Interviewer: The target is a CDI immunity protein domain-containing protein from Bacillales: MRSKLQEKDLLEQIHFPVIAFFNTVPSSNFMRTVEQMSVGIGTGINAVDCSFPDDVEEDEEKFDGVRFSVHDEEVILNYVTFYYYLNLACKNYVDAFPDDRNELENYLSSIRKRYLH

The starting design is a 64-residue minibinder: PSEFSGFLSSLGNEEASIELIRAIEEDIEELIEEEGEEDEDVKEIVRGFTWIIDFLAKIYEELQ

Structure prediction before any mutation:
């Protein structure tokens, strides 16, 4: 299957943990991963992680945005930039799995309402 | 809306990039030992990790 994101999709090279995350999520777990994002829950796959503000413990430093990491390399995206990468990954997923289009669009709509007003 | 980056940058640092690459190689070996290389989910994860390695190596060649 084609990668969900490509190097040419990067807005900045320091965003590479975002591509690492979306390209590492197995296709079998992609819909669940996006569903979790729609309710503010991140996912970890070995050393690759996506975290939302509500994923952290109360005694940990809060952040605003969506955090992506590979080991100690991390980036925190504002929600507009996060949605850019998410939407592009979803388009590439649907190209391979067109039957999931409507359900995925529902999750994207929820994400827009939750974070992008 | 601002982007915030709280990380140790490996981009433009050969030693840090080599250490990150080696850490990812260890992740691949551990995953295969624990889950088996024939599993389709494992294959997709390994491809993702391989992308990271190739990306880091390419950036260092471009910065030379």
């Amino acid at each position: 299957m084609r990668s969900k994101l490509q190097e040419k999709d990067l807005l900045e090279q320091i965003h590479f943990p975002v591509i690492a995350f979306f390209n590492t999520v197995p296709s079998s777990n992609f819909m669940r991963t996006v569903e979790q994002m729609s309710v503010g829950i991140g996912t970890g796959i070995n050393a690759v992680d996506c975290s939302f503000p509500d994923d952290v413990e109360e005694d940990e430093e809060k952040f605003d945005g969506v955090r992506f990491s590979v080991h100690d390399e991390e980036v925190i995206l504002n929600y507009v930039t996060f949605y850019y990468y998410l939407n592009l990954a979803c388009k590439n997923y649907v190209d391979a799995f067109p039957d999931d289009r409507n359900e995925l669009e529902n999750y994207l709509s929820s994400i827009r309402k939750r974070y992008l007003h | 809306p601002s982007e915030f980056s709280g990380f140790l940058s490996s981009l433009g640092n050969e030693e840090a990039s080599i250490e990150l690459i080696r850490a990812i190689e260890e992740d691949i070996e551990e995953l295969i030992e624990e889950e088996g290389e024939e599993d389709e989910d494992v294959k997709e994860i390994v491809r993702g990790f391989t992308w990271i390695i190739d990306f880091l190596a390419k950036i260092y060649e471009e910065l030379q």

How does it sit?

Designer: Its second helix lays Ile45, Phe49, Trp51, Ile52, Phe55 and Leu56 across a surface that includes the target's Phe16, Ile19, Ala20 and Thr24. Its first helix meets target Val70 and His71, and its opening loop reaches target Ile14, Phe16 and Glu73. All structures and changes in binding here are computed, and none is confirmed by measurement.

Interviewer: What happens with F7P+S10A, in that loop?

Designer: It scores above the start and becomes the working design. Phe7 rested on target Ile14, whereas proline makes no steady contact. Ala10 gives up serine's side-chain hydrogen bond to target Glu73, but keeps the backbone one and packs against that residue. Proline may stiffen the loop, though neither substitution can be credited separately.

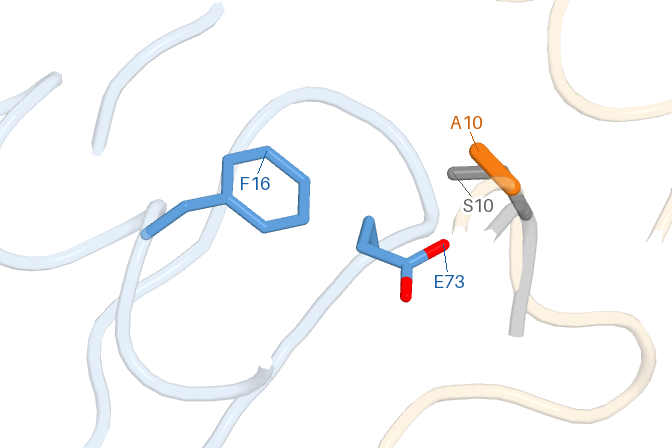
S10A near target Phe16 and Glu73, with the old side chain gray, the new one orange and target residues blue. Each close-up shows one of several predicted models, with close polar atoms joined by dashes; some don't hold up in repeat predictions, and the text doesn't count them.

Interviewer: And E44R, in the second helix?

Designer: It is predicted to weaken binding greatly. Glu44 lies against target Pro26 and Ser27, hydrogen bonding to both the backbone and side chain of the serine. Arginine only grazes target Met1, Asn23 and Ser27. It is longer and cannot accept hydrogen bonds as glutamate does, which probably explains the loss.

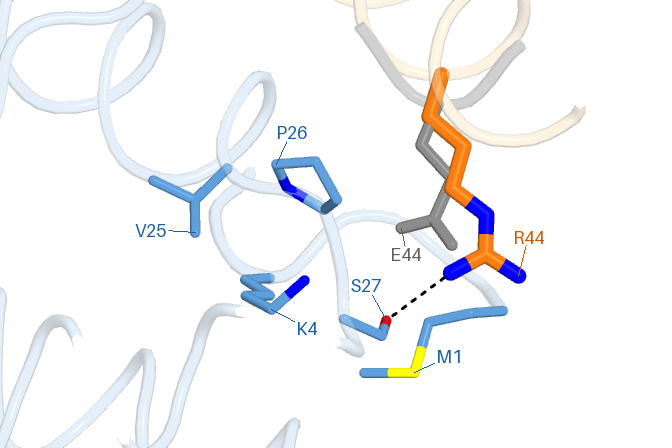
E44R with target Met1, Lys4, Val25, Pro26 and Ser27.

Interviewer: How does F4R fare, in the loop?

Designer: It scores about level with the working design, so Phe4 stays. Both side chains lean on target Ile76. Arginine's aliphatic stem may serve as well as a ring there.

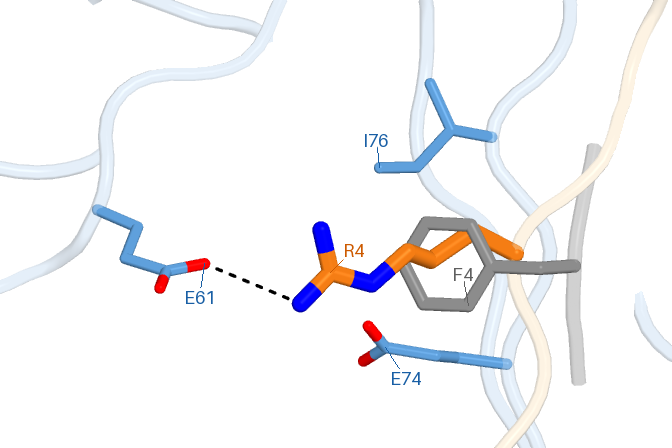
F4R beside target Glu61, Glu74 and Ile76.

Interviewer: What about F49P, in the second helix?

Designer: That design is far inferior by the score. Phe49 covers target Thr24, Asn46 and Val48, while proline merely brushes the first two. Binder Leu56 also loses target Phe16. Proline removes a broad ring and interrupts a helix's backbone hydrogen bonding, so both packing and helix shape may suffer.

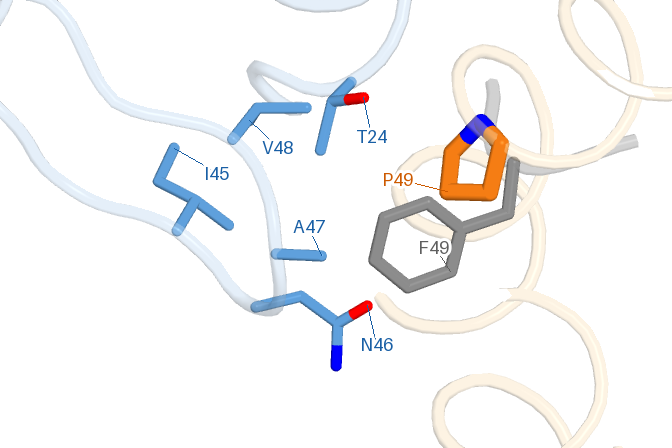
F49P among target Thr24, Ile45, Asn46, Ala47 and Val48.

Interviewer: What does F4Y+E62Q do?

Designer: Predicted binding is essentially unchanged, and neither substitution is kept. Tyr4 still rests on target Ile76, and residue 62 only skims target Gln13 in either form. Binder Gly6 and Arg47 gain hydrogen bonds to the backbones of target Glu74 and Met1, respectively, without evident benefit.

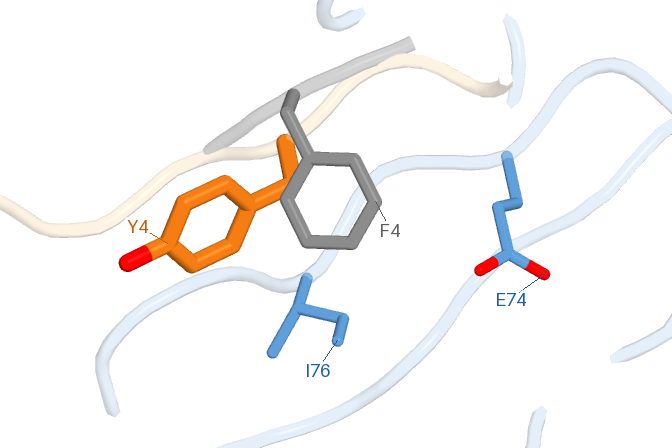
F4Y next to target Glu74 and Ile76.

Interviewer: And E3D, in the loop?

Designer: The score hardly moves, so Glu3 remains. It hydrogen bonds to target His15 and touches target Val75, while the shorter aspartate holds neither. Those contacts seem dispensable.

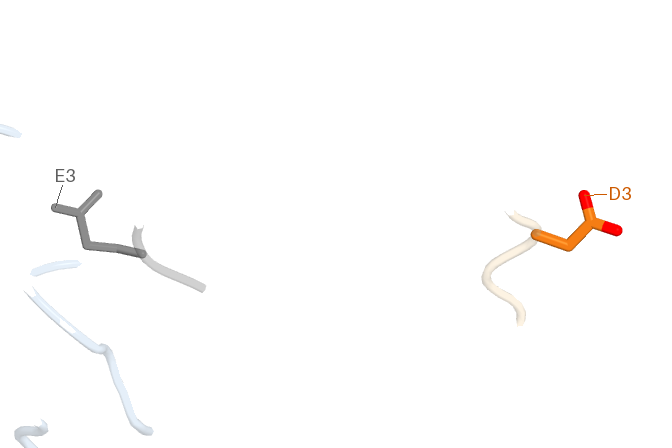
E3D, with the old binder laid onto the new pose and no target residue near enough to draw.

Interviewer: How about F4Y+S5I?

Designer: By the model, it is about as likely to bind as the working design, and it is set aside. Tyr4 keeps target Ile76 and adds a backbone hydrogen bond to it. Ser5 scarcely reached target Glu73 and Glu74, whereas isoleucine packs against target Ile14. These extra contacts bring no clear gain.

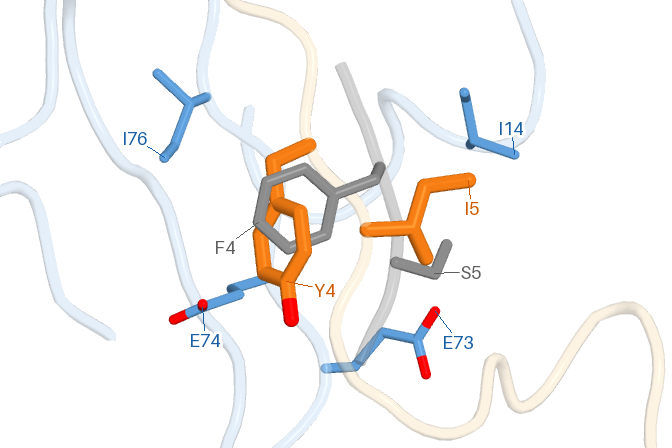
F4Y+S5I with target Ile14, Glu73, Glu74 and Ile76.

Interviewer: What comes of L11S+D27E, in the loop and first helix?

Designer: The pair is predicted to impair binding severely. Leu11 nestles against target Gln13, Ile14 and Phe16, and the small, polar serine holds none of them. Asp27's hydrogen bond to target His71 gives way to glutamate touching target Ala47. Binder Phe49 also picks up Ala47, but binder Ala10 loses its backbone bond to target Glu73. Either substitution could be responsible.

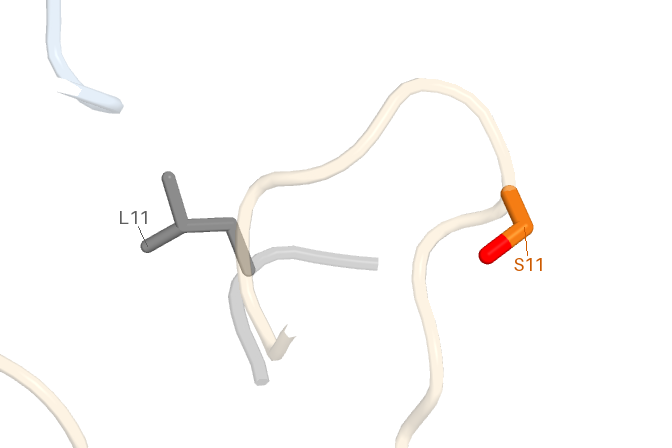
L11S, with the old binder overlaid on the new pose and no target residue close enough to show.

Interviewer: What does E44Y give?

Designer: A design that scores far below the working design. Tyrosine retains target Pro26 and Ser27, adds target Met1 and still hydrogen bonds to the serine's side chain. Glutamate's bond to the Ser27 backbone is gone, however. I infer that this bond matters, or that the ring fits poorly.

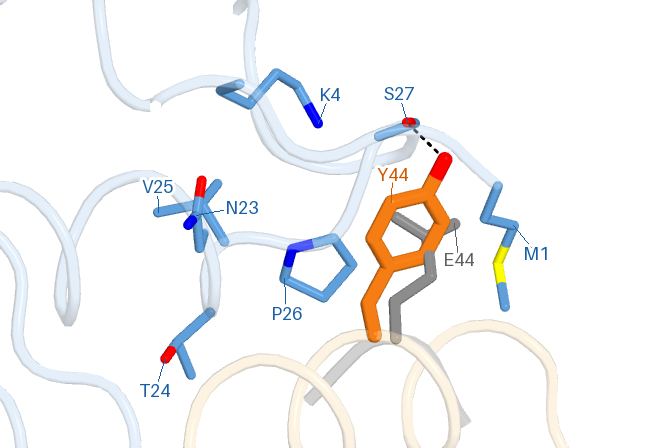
E44Y amid target Met1, Lys4, Asn23, Thr24, Val25, Pro26 and Ser27.

Interviewer: And L11N?

Designer: It is less likely to bind, by the model. Asparagine is near leucine in size but polar, and it leaves the patch formed by target Gln13, Ile14 and Phe16. Binder Leu8 takes up contact with Phe16, while binder Ser9 and Ala10 lose their hydrogen bonds to target Glu73. Leu11 therefore seems to anchor the loop.

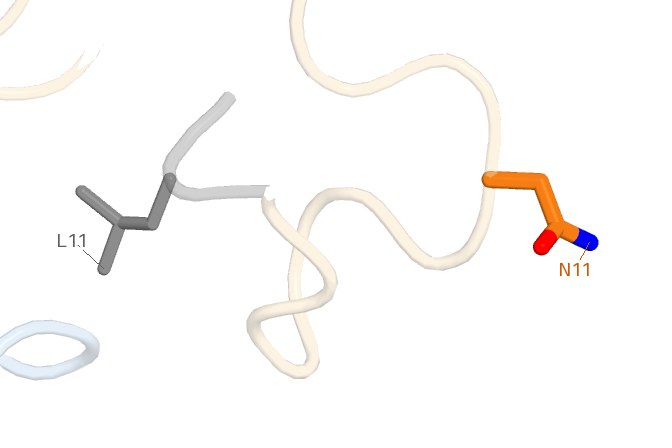
L11N, with the old binder placed on the new pose and no target residue within drawing range.

Interviewer: What about L11Y?

Designer: Tyrosine is predicted to weaken binding. It keeps target Gln13 and Ile14 but misses Phe16, and a new hydrogen bond from binder Arg47 to the target Met1 backbone does not compensate. Serine, asparagine and tyrosine all lose Phe16, suggesting that both leucine's shape and its hydrophobicity count.

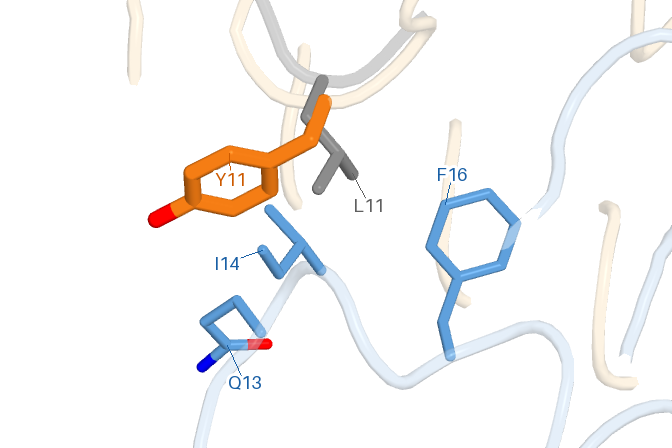
L11Y by target Gln13, Ile14 and Phe16.

Interviewer: How does R47Q do, in the second helix?

Designer: It makes little difference to the score, and arginine stays. Arg47 has no steady contact in the working design, and glutamine just grazes target Met1. The positive charge appears to contribute little.

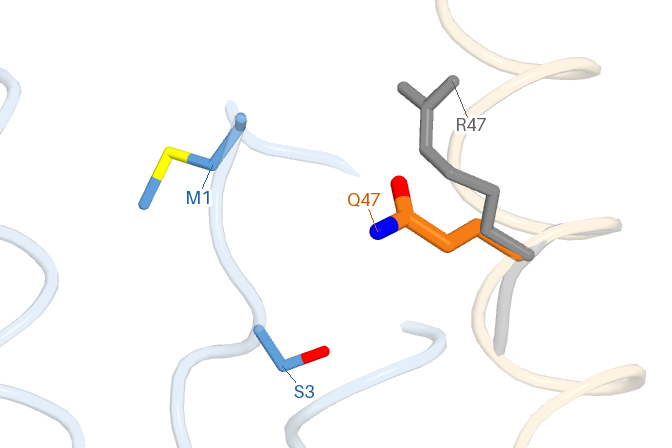
R47Q near target Met1 and Ser3.

Interviewer: And P1S, at the binder's N-terminus?

Designer: It is superior by the score and becomes the working design, alongside F7P+S10A. Neither proline nor serine touches the target steadily, so the contacts do not explain the gain.

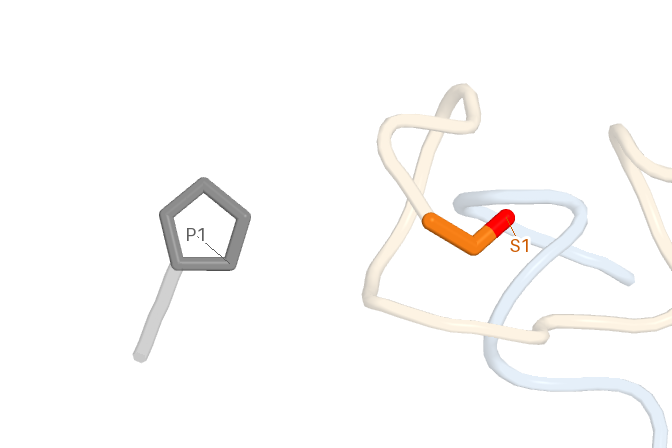
P1S, with the old binder superimposed on the new pose and no target residue near enough to appear.

Interviewer: What happens with E44Q?

Designer: It scores much the same as the working design, which keeps Glu44. Glutamine packs less against target Ser27, but preserves the Pro26 contact and both hydrogen bonds to Ser27. Taken with arginine and tyrosine, this suggests that the position needs glutamate's size and an accepting oxygen more than its charge.

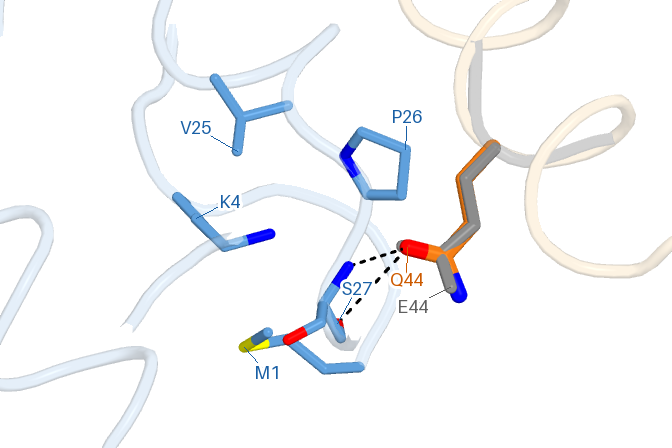
E44Q alongside target Met1, Lys4, Val25, Pro26 and Ser27.

Interviewer: What about I52T, in the second helix?

Designer: It is predicted to improve binding and joins the working design. Ile52 touches target Ala20 and Val70, while threonine keeps Ala20 and trades Val70 for Phe16. Binder Phe49 gains target Ala47, although binder Ala10 stops packing against target Glu73 and binder Ile45 leaves the target's Ile45. Threonine is branched like isoleucine but smaller, which may let the helix settle more comfortably.

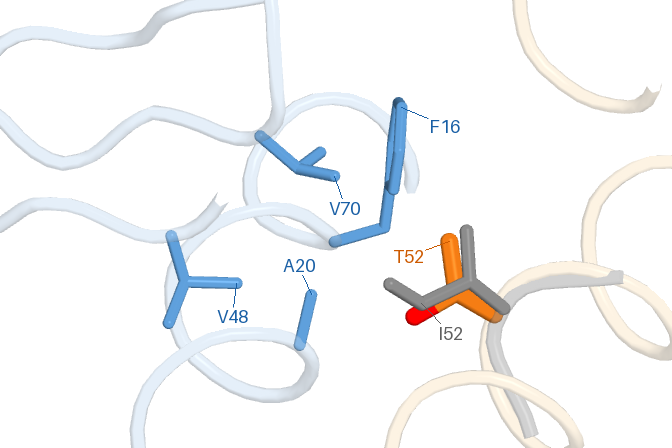
I52T among target Phe16, Ala20, Val48 and Val70.

Interviewer: And I24L, in the first helix?

Designer: Predicted binding stays about the same, so Ile24 is retained. Leucine keeps target Val70 and adds target His71, and binder Ala10 packs against target Glu73 again. Either hydrophobic shape seems acceptable.

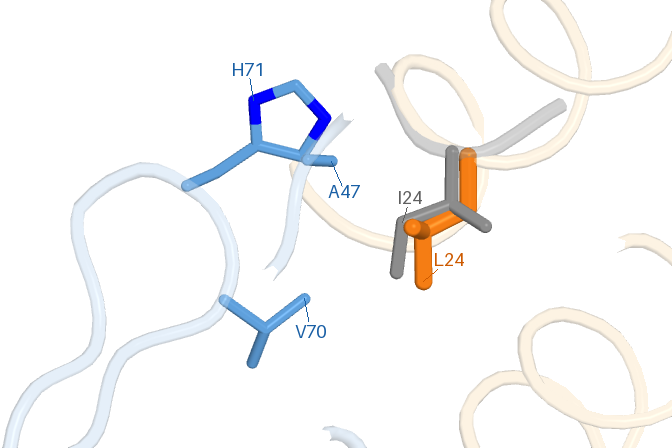
I24L with target Ala47, Val70 and His71.

Interviewer: What does F55E do, in the second helix?

Designer: It makes the design much less likely to bind, by the model. Phe55 spans target Glu7, Leu10, Gln13 and Phe16. Glutamate instead touches target Gln6, Glu7 and Ile19, hydrogen bonding to the Glu7 backbone but bringing two negative charges close together. Among other shifts, binder Leu20 loses target Phe16 and binder Phe49 loses target Ala47. Lost hydrophobic cover and charge repulsion probably both contribute.

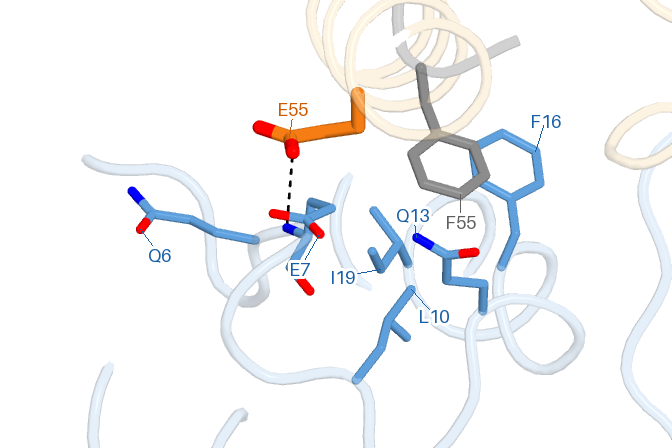
F55E surrounded by target Gln6, Glu7, Leu10, Gln13, Phe16 and Ile19.

Interviewer: Which design is best overall?

Designer: The one carrying P1S+F7P+S10A+I52T, which scores far above the start and has a confidently predicted interface. Its sequence is: SSEFSGPLSALGNEEASIELIRAIEEDIEELIEEEGEEDEDVKEIVRGFTWTIDFLAKIYEELQ

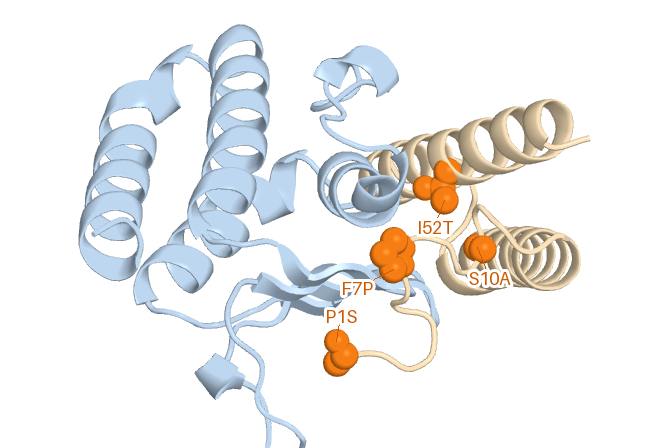
The whole final complex, with the target pale blue, the binder pale orange and side chains that differ from the start as orange spheres.

Interviewer: What does this target want from a binder?

Designer: The predictions favor a mostly hydrophobic cluster around target Phe16, with leucine at binder position 11, phenylalanine at 55 and the smaller threonine over isoleucine at 52. Binder Leu20, Trp51 and Leu56 complete it, though their individual importance is untested. They also favor Phe49 over target Thr24 and Asn46, and glutamate or glutamine at binder position 44, hydrogen bonding to target Ser27.

In the loop, they favor Ser1 and the Pro7 and Ala10 pair, with the backbone bonded to target Glu73. Binder positions 3, 4, 24 and 47 tolerate the alternatives tried, and extra contacts alone do not ensure a better score. The predictions argue against polar or bulky replacements for Leu11, arginine or tyrosine at 44, proline at 49, and a negative charge at 55 beside target Glu7.